Eye on the Interface: A Nanobody Against a Grass A/B Barrel Protein

A glutamate stands out on one helix of the target, with a lysine beside it and a stretch rich in alanine just beyond. The target is a stress-response A/B barrel domain-containing protein from the grass family, Poaceae, and the binder is a nanobody of 121 residues. All structures and outcomes here are computed, with no experiment behind them.

Target sequence: MAPRSIALALRSSLQSHSECGMGEVKHLCLVKFKEGVVVEDVLKGMADLAAQMDMVKSFEWGQDVLNQEMLTQGFTHVFSLTFASADDLTAYVSHEKHAAFAATFMAALEKVVVIDFPVAIAKPPPQA

Starting nanobody: QVQLQESGGGLVQPGSSLRLSCAASGFTFSKYAMAWVRQAPGKGPEWVSSISSSSDFAWYATSVKGRFSISRDNPSKTLYLQMNSLRPEDSAVYYCARLEYTFEEHLRAYRGQGTQVTVSS

In silico complex, binder last:
Amino acid sequence: MAPRSIALALRSSLQSHSECGMGEVKHLCLVKFKEGVVVEDVLKGMADLAAQMDMVKSFEWGQDVLNQEMLTQGFTHVFSLTFASADDLTAYVSHEKHAAFAATFMAALEKVVVIDFPVAIAKPPPQA
Amino acid sequence: QVQLQESGGGLVQPGSSLRLSCAASGFTFSKYAMAWVRQAPGKGPEWVSSISSSSDFAWYATSVKGRFSISRDNPSKTLYLQMNSLRPEDSAVYYCARLEYTFEEHLRAYRGQGTQVTVSS
Repeated sequence: MAPRSIALALRSSLQSHSECGMGEVKHLCLVKFKEGVVVEDVLKGMADLAAQMDMVKSFEWGQDVLNQEMLTQGFTHVFSLTFASADDLTAYVSHEKHAAFAATFMAALEKVVVIDFPVAIAKPPPQA
Repeated sequence: QVQLQESGGGLVQPGSSLRLSCAASGFTFSKYAMAWVRQAPGKGPEWVSSISSSSDFAWYATSVKGRFSISRDNPSKTLYLQMNSLRPEDSAVYYCARLEYTFEEHLRAYRGQGTQVTVSS
């Protein structure tokens, strides 16, 4: 299988968005679980992993609520992790704890799509 | 040069326990996450459990959670799988695996030869 360089792809994307905020990267996983999977266990596993990984700035997940299957392509859940930089994302993905989780996590999935992208903010969030 | 040698399998009755061992050599054992993978005849491989290099992180497939326990002893370069309350559906060849994930090569699992576990009455 040909290797992919996510750091190179992220740099190219950042250069094409001259007005975007530099630095922050999101790691987005769209998933559909296999029949019989105890989804709560998988969610707890991802949360536990994220809690132990200092380079993870935030971890969020959710289940699709609108049930527009033709648009969702059968995916039901989304996991979103935020990193301060592409280097932090690379450190996360290459970490041995991530490898341990990924082996078991992928076995629970019927299908998965992973997208990594630099954050471009057009409407900033409300000030806290 | 990575070498993984599984042992401890056998033929047992349902409800029995077995402890699998995996002796590792040819790499710095303490730097890698490890896993157990099993494969039953006519089925694809199934990830059973994994453990971080320092044992502070472990994962289990739903089918074995609460019954199996993964552990490692880094000084002796040995990985273990304690299998309790064995069921016929646990019958498989069990492989020890060294894990590594990179963007270029994705998740890689370097496996040993396996040890047969058969659970039947």

Numbering runs sequentially along each chain and follows no antibody scheme. In the starting model, the nanobody's CDR2 loop meets the charged pair: Ser53 hydrogen-bonds to target Glu96, and Asp56 forms a salt bridge with target Lys97. CDR3 lies against the target from Thr90 to Ala103. Each mutant is built on the best design so far and compared with it.

Does H106G, in CDR3, improve or worsen predicted binding?

Result: It improves it, and the swap is kept. The binder's His106 only grazes target Ala2 and Arg4, and glycine makes no lasting contact, so the contacts do not explain the gain. Glycine may let the loop adopt a more comfortable backbone shape.

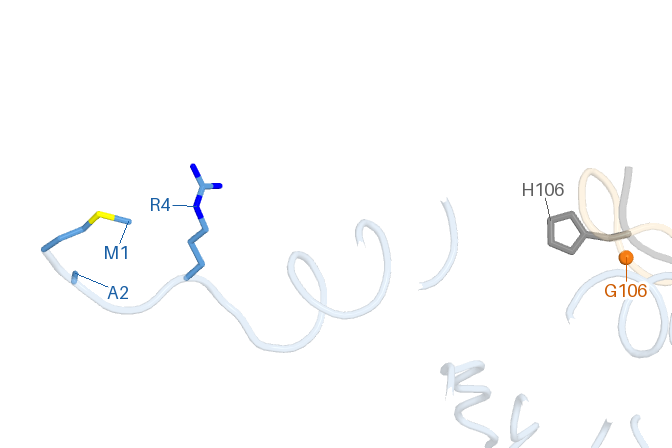
H106G near target Met1, Ala2 and Arg4, with the old side chain in gray, the new residue in orange and the target's residues in blue. These views use one predicted model apiece and draw its polar contacts as dashes; the text follows the consensus of the predictions, so the two can differ.

In what direction, if any, would E100K in CDR3 move predicted binding?

Result: Downward, so the binder keeps Glu100. Either side chain only brushes target Ala99, but with lysine the nanobody shifts. Its Ser50 loses a hydrogen bond to the backbone of target Ala100, while its Tyr101 and Phe103 part from target Ala99 and Thr90, respectively. Binder Trp47 does gain target Thr104. The charge reversal seems to act indirectly, by changing how the binder sits.

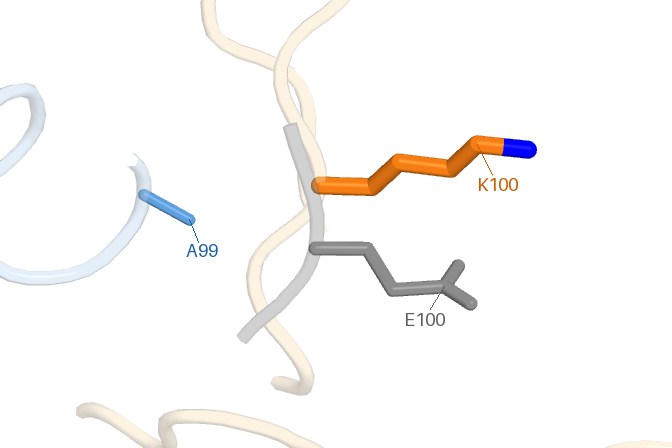
E100K beside target Ala99.

Would W59L+E100T be a step backward for this binder?

Result: Yes, predicted binding worsens, and neither swap stays. In CDR2, Trp59 rests against target Gly45, Phe101 and Thr104, whereas leucine meets Asp41, Val42 and Thr104 with the nanobody docked differently. In CDR3, threonine loses the faint touch of Glu100 on target Ala99. Either swap, or both, could be responsible.

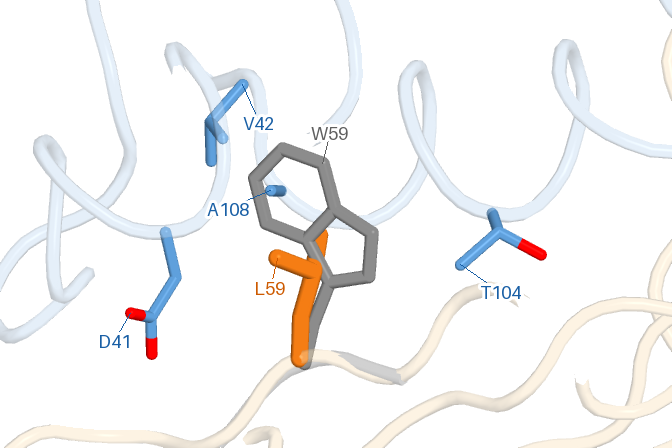
W59L with target Asp41, Val42, Thr104 and Ala108, the old binder overlaid on the new pose.

Does S50R, in CDR2, raise, lower or preserve predicted binding?

Result: It lowers it sharply, and serine stays. The binder's Ser50 sits against target Ala100 and hydrogen-bonds to its backbone. With arginine, the nanobody cannot be placed reliably, so there are no new contacts to read. A long, charged side chain probably has no room where serine comes so close to the helix.

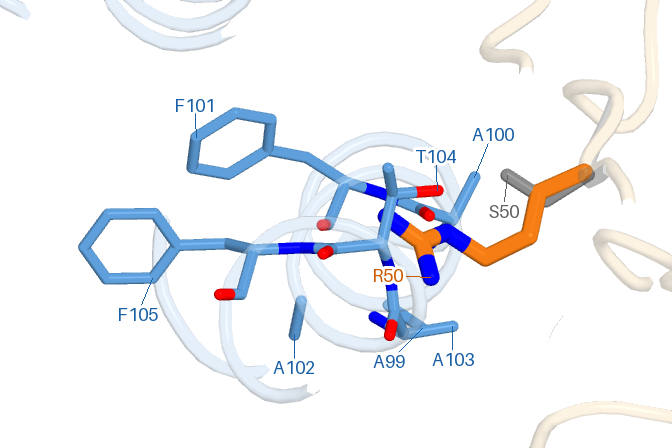
S50R overlaid on the earlier design's pose, with target residues Ala99 through Phe105.

Can you tell whether Y101L, in CDR3, improves or worsens binding?

Result: It is predicted to worsen it, and the swap is dropped. The binder's Tyr101 spreads across target Val93, His98, Ala99 and Ala102, of which leucine reaches only His98. Leucine is hydrophobic, but it apparently cannot replace the broad face of a ring on this patch.

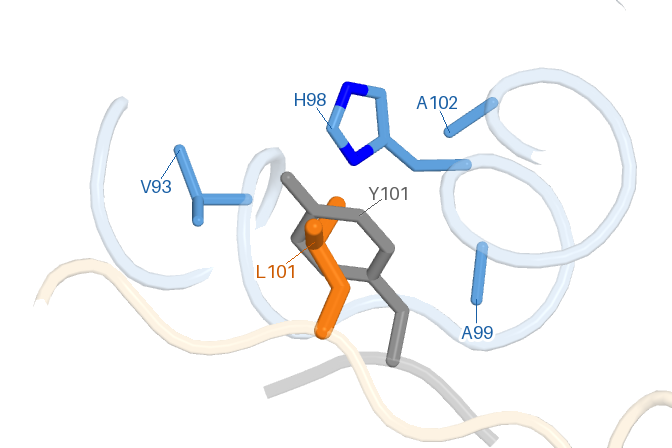
Y101L among target Val93, His98, Ala99 and Ala102.

Which way, if any, would F57Y+A58I in CDR2 move predicted binding?

Result: Upward, and both swaps are carried forward. The binder's Phe57 lies against target Asp48, Leu49, Gln52 and Lys97. Tyrosine keeps these, adds Ala100 and Phe101, and hydrogen-bonds to the backbone of target Gly45. The pose shifts, bringing hydrogen bonds from the backbone of binder Asp56 to target Gln52 and from binder Thr62 to target Asp41. Position 58 has no lasting contact as alanine or isoleucine, but it could shape the loop, so the credit belongs to the pair.

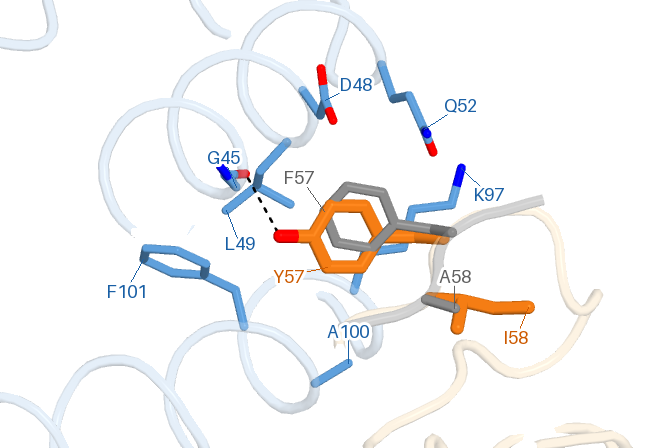
F57Y+A58I with target Gly45, Asp48, Leu49, Gln52, Lys97, Ala100 and Phe101.

Would F103I, in CDR3, set this binder back?

Result: No, the prediction is more like standing still, and the binder keeps Phe103. Its ring touches target Ser5, Ile6, Ala7, Leu89, Thr90 and Val93, while isoleucine retains only Thr90. Losing so much contact with so little effect suggests that it contributes little.

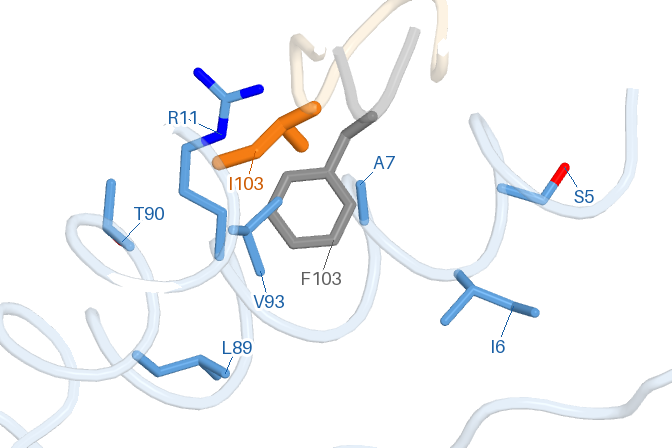
F103I near target Ser5, Ile6, Ala7, Leu89, Thr90 and Val93.

Does Y57H+L99F raise, lower or preserve binding?

Result: It lowers predicted binding greatly, and both swaps are discarded. In CDR2, histidine hydrogen-bonds to target Gln52 and still meets Lys97, but gives up tyrosine's other partners, including the hydrophobic Leu49 and Phe101. In CDR3, Leu99 touches target Ala99 and Ala103, and phenylalanine only the latter. Binder Trp47 and Asp56 also lose hydrogen bonds, though Trp47 and Trp59 gain some packing. A polar ring at 57 and extra bulk at 99 are both plausible causes, and this mutant cannot separate them.

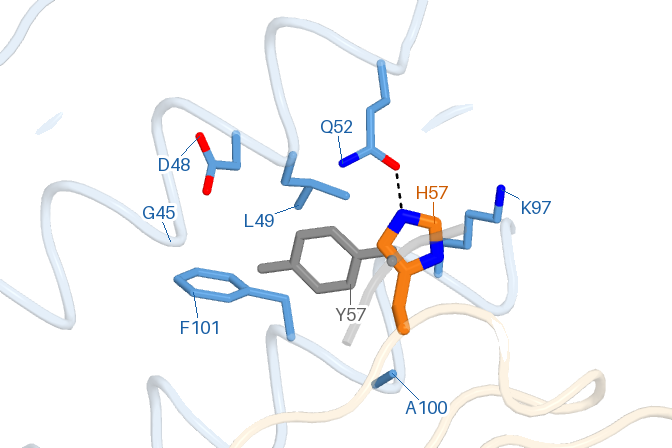
Y57H with target Gly45, Asp48, Leu49, Gln52, Lys97, Ala100 and Phe101.

Is predicted binding better or worse with F103P?

Result: Neither; it looks neutral, and phenylalanine remains. Of the ring's wide footprint on the target, proline keeps only Val93. Proline also restricts the backbone, so this part of CDR3 seems to tolerate both a smaller side chain and less freedom.

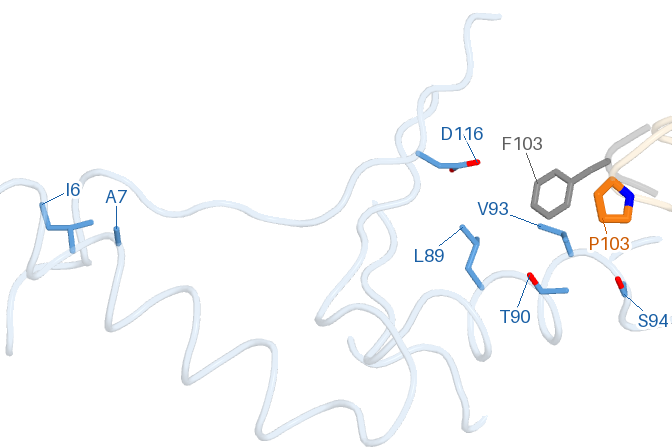
F103P near target Ile6, Ala7, Leu89, Thr90, Val93 and Ser94.

In what direction, if any, would F103Y move predicted binding?

Result: It stays put, and the best design so far is unchanged. Tyrosine holds target Thr90 and Val93 and reaches Arg11, while letting go of Ser5, Ile6, Ala7 and Leu89. The added hydroxyl brings no evident benefit, which again points to a permissive position.

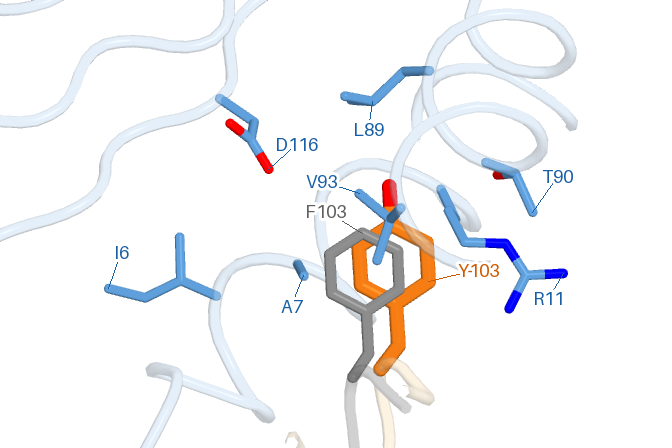
F103Y near target Ile6, Ala7, Arg11, Leu89, Thr90 and Val93.

Would W59G, in CDR2, be a step backward?

Result: No, predicted binding holds about level, though the swap is not adopted. In the best design so far, Trp59 leans only on target Thr104, which glycine scarcely reaches. Binder Trp47 loses its hydrogen bond to the backbone of target Ala103, and binder Tyr57 slips off target Gln52 and Lys97. The contacts do not explain why this costs so little. The large ring looks dispensable here, a reason not to blame the earlier W59L+E100T result on its loss alone.

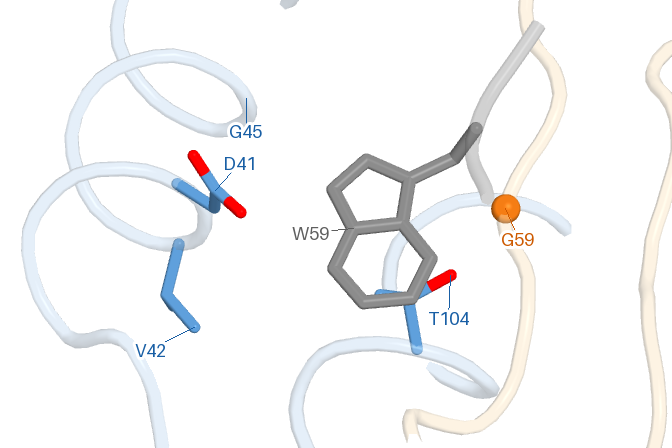
W59G with target Asp41, Val42, Gly45 and Thr104.

With F57Y+A58I now in place, does Y101L raise, lower or preserve predicted binding?

Result: It lowers it by a wide margin, and the binder keeps Tyr101. Leucine holds target His98 and Ala99 but loses Val93 and Ala102, and the salt bridge from framework Lys65 to target Asp41 disappears. Leucine misses Val93 and Ala102 in both backgrounds, which suggests that spanning this patch matters.

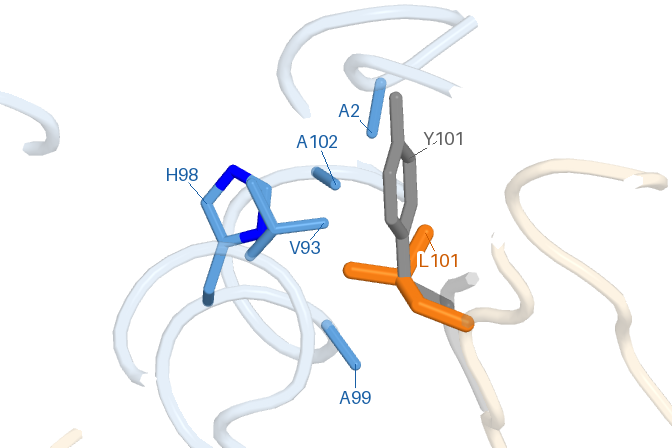
Y101L with target Ala2, Val93, His98, Ala99 and Ala102.

Does E104D, in CDR3, improve or worsen binding?

Result: Neither, by prediction, and glutamate stays. The binder's Glu104 lies against target Pro3 and Ser5. Aspartate, with the same charge but one carbon fewer, makes no persistent contact, and binder Trp47 also leaves target Ala107. These touches near the target's N-terminus appear to be worth little.

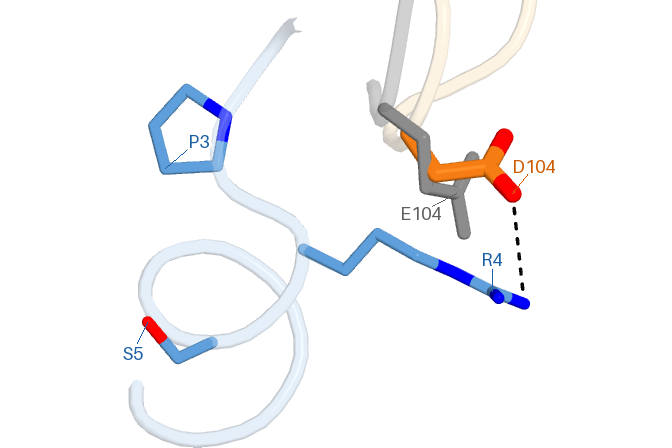
E104D beside target Pro3, Arg4 and Ser5.

Where, if anywhere, would E104W+L107V in CDR3 take predicted binding?

Result: Downward, so neither swap is kept. Tryptophan loses glutamate's contacts with target Pro3 and Ser5 and finds no stable replacement. The binder's Leu107 covers target Ala99 and Ala103, whereas valine covers Ala102 and Ala103. An unpartnered aromatic ring or a shorter, beta-branched side chain could each be unfavorable, but neither is tested alone.

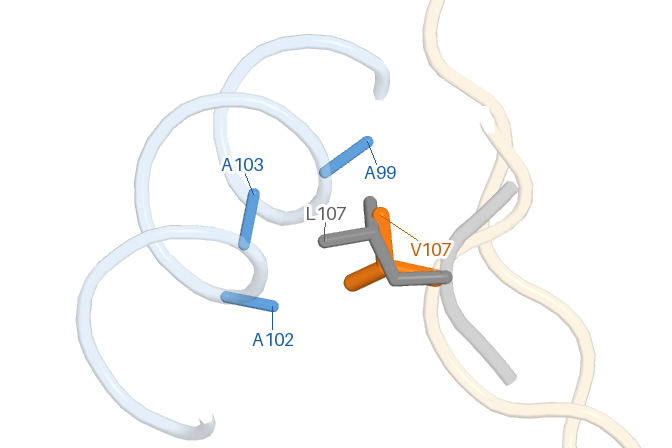
L107V against target Ala99, Ala102 and Ala103.

Would Y57L, in CDR2, be a step backward for this binder?

Result: No, it is a predicted step forward, and this mutant becomes the best design so far. Leucine keeps target Asp48, Leu49, Gln52 and Lys97 but gives up Ala100, Phe101 and the hydrogen bond to Gly45. Binder Trp47, Asp56 and Thr62 lose hydrogen bonds too. In exchange, binder Trp59 settles onto target Gly45 and Ala100, and binder Trp47 onto target Thr104. A compact nonpolar side chain may let its neighbors fit more closely, and that fit may outweigh the lost bonds.

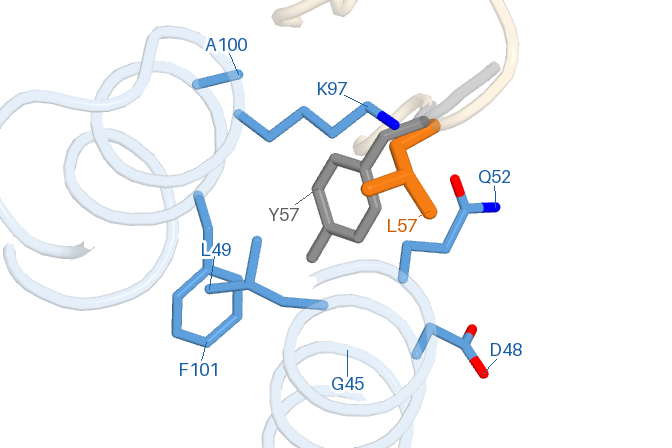
Y57L with target Gly45, Asp48, Leu49, Gln52, Lys97, Ala100 and Phe101.

Does K31D, in CDR1, raise, lower or preserve predicted binding?

Result: It preserves it, and lysine is retained. Reversing a charge near target Glu96 might seem costly, but both lysine and aspartate only skim that residue. The position is probably too peripheral for its charge to count.

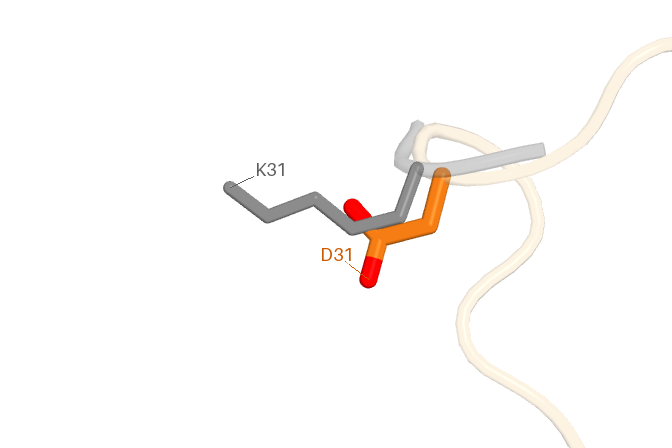
K31D, with no target residue near enough to be drawn.

Can you tell whether Y101F+F103P improves or worsens binding?

Result: Neither; the pair is predicted to be neutral and is not carried forward. At binder position 101, phenylalanine covers target Val93, His98, Ala99 and Ala102 just as tyrosine does. At 103, proline keeps target Val93 and loses Ile6, Leu89 and Thr90. Since F103P alone is neutral in an earlier background, the likely reading is that position 101 needs its ring and can spare the hydroxyl.

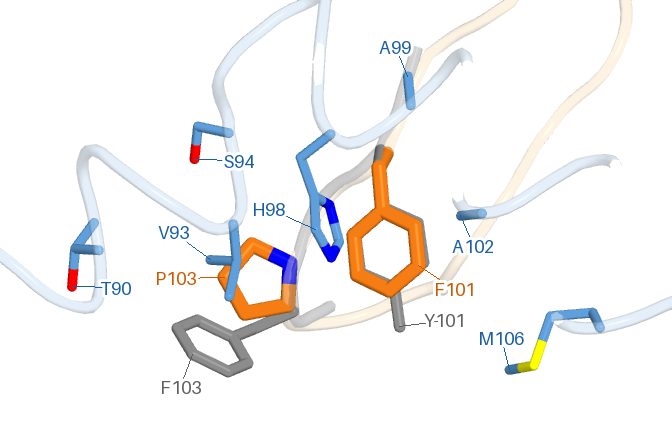
Y101F+F103P with target Thr90, Val93, His98, Ala99 and Ala102.

In what direction, if any, would S53D+G106E move predicted binding?

Result: Steeply downward, and both swaps are rejected. In CDR2, Ser53 nestles against target Glu96, hydrogen-bonding through both backbone and side chain, while Gly106 in CDR3 has no regular partner. The mutant yields no trustworthy docked structure. Aspartate would put a negative charge beside target Glu96, and glutamate could undo whatever glycine does for CDR3. Both explanations are inferences, and the swaps cannot be judged separately.

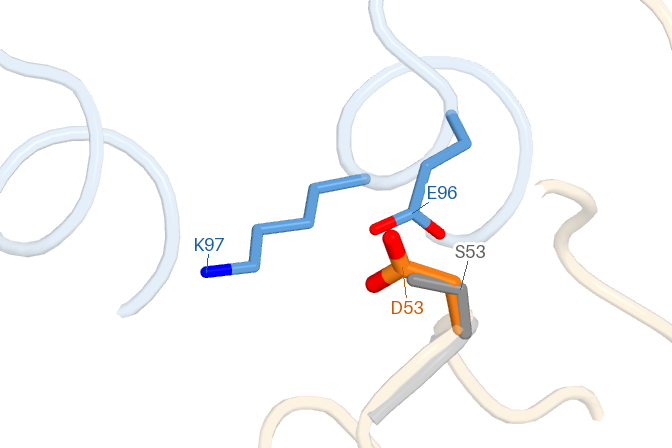
S53D overlaid on the earlier design's pose, with target Glu96 and Lys97.

The best design overall is the one produced by Y57L, which differs from the start by F57L+A58I+H106G. Its predicted binding is far better than that of the starting nanobody, and its interface is modelled with confidence.

Final nanobody: QVQLQESGGGLVQPGSSLRLSCAASGFTFSKYAMAWVRQAPGKGPEWVSSISSSSDLIWYATSVKGRFSISRDNPSKTLYLQMNSLRPEDSAVYYCARLEYTFEEGLRAYRGQGTQVTVSS

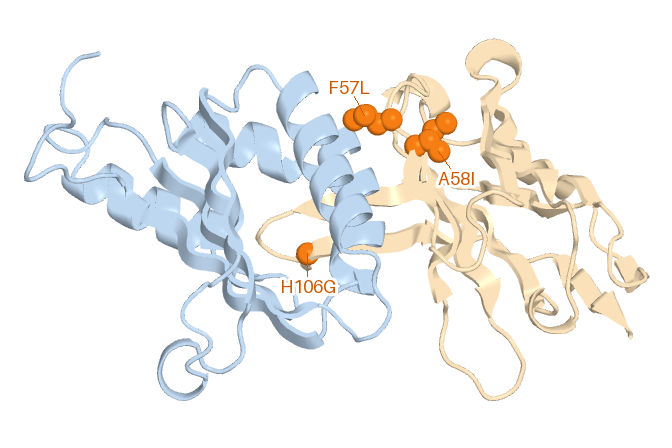
The whole final complex, with the target in pale blue, the binder in pale orange and the side chains that differ from the start as orange spheres.

Against this target, the predictions favor a binder that fits closely along the helix from Glu96 to Thr104. In CDR2, that means a small hydrogen-bonding serine at 50 against target Ala100, with Ser53 and Asp56 pairing with target Glu96 and Lys97. Binder position 57 does best with leucine, tested alongside Ile58, against target Asp48, Leu49, Gln52 and Lys97. In CDR3, the predictions favor an aromatic ring at 101 that spans target Val93 to Ala102, and glycine over histidine at 106. The binder's Leu99, Leu107 and framework Trp47 cover the target's alanines, though none is varied alone. Binder positions 31, 59, 103 and 104 each accept at least one swap with little predicted effect, even where contacts are lost.

The predictions argue against a long, charged side chain at binder position 50, lysine at 100 and leucine at 101. They also disfavor W59L+E100T and E104W+L107V, and more strongly Y57H+L99F and S53D+G106E, each judged only as a pair. Overall, they appear to reward side chains whose size and shape suit the helix more than a long list of contacts or hydrogen bonds.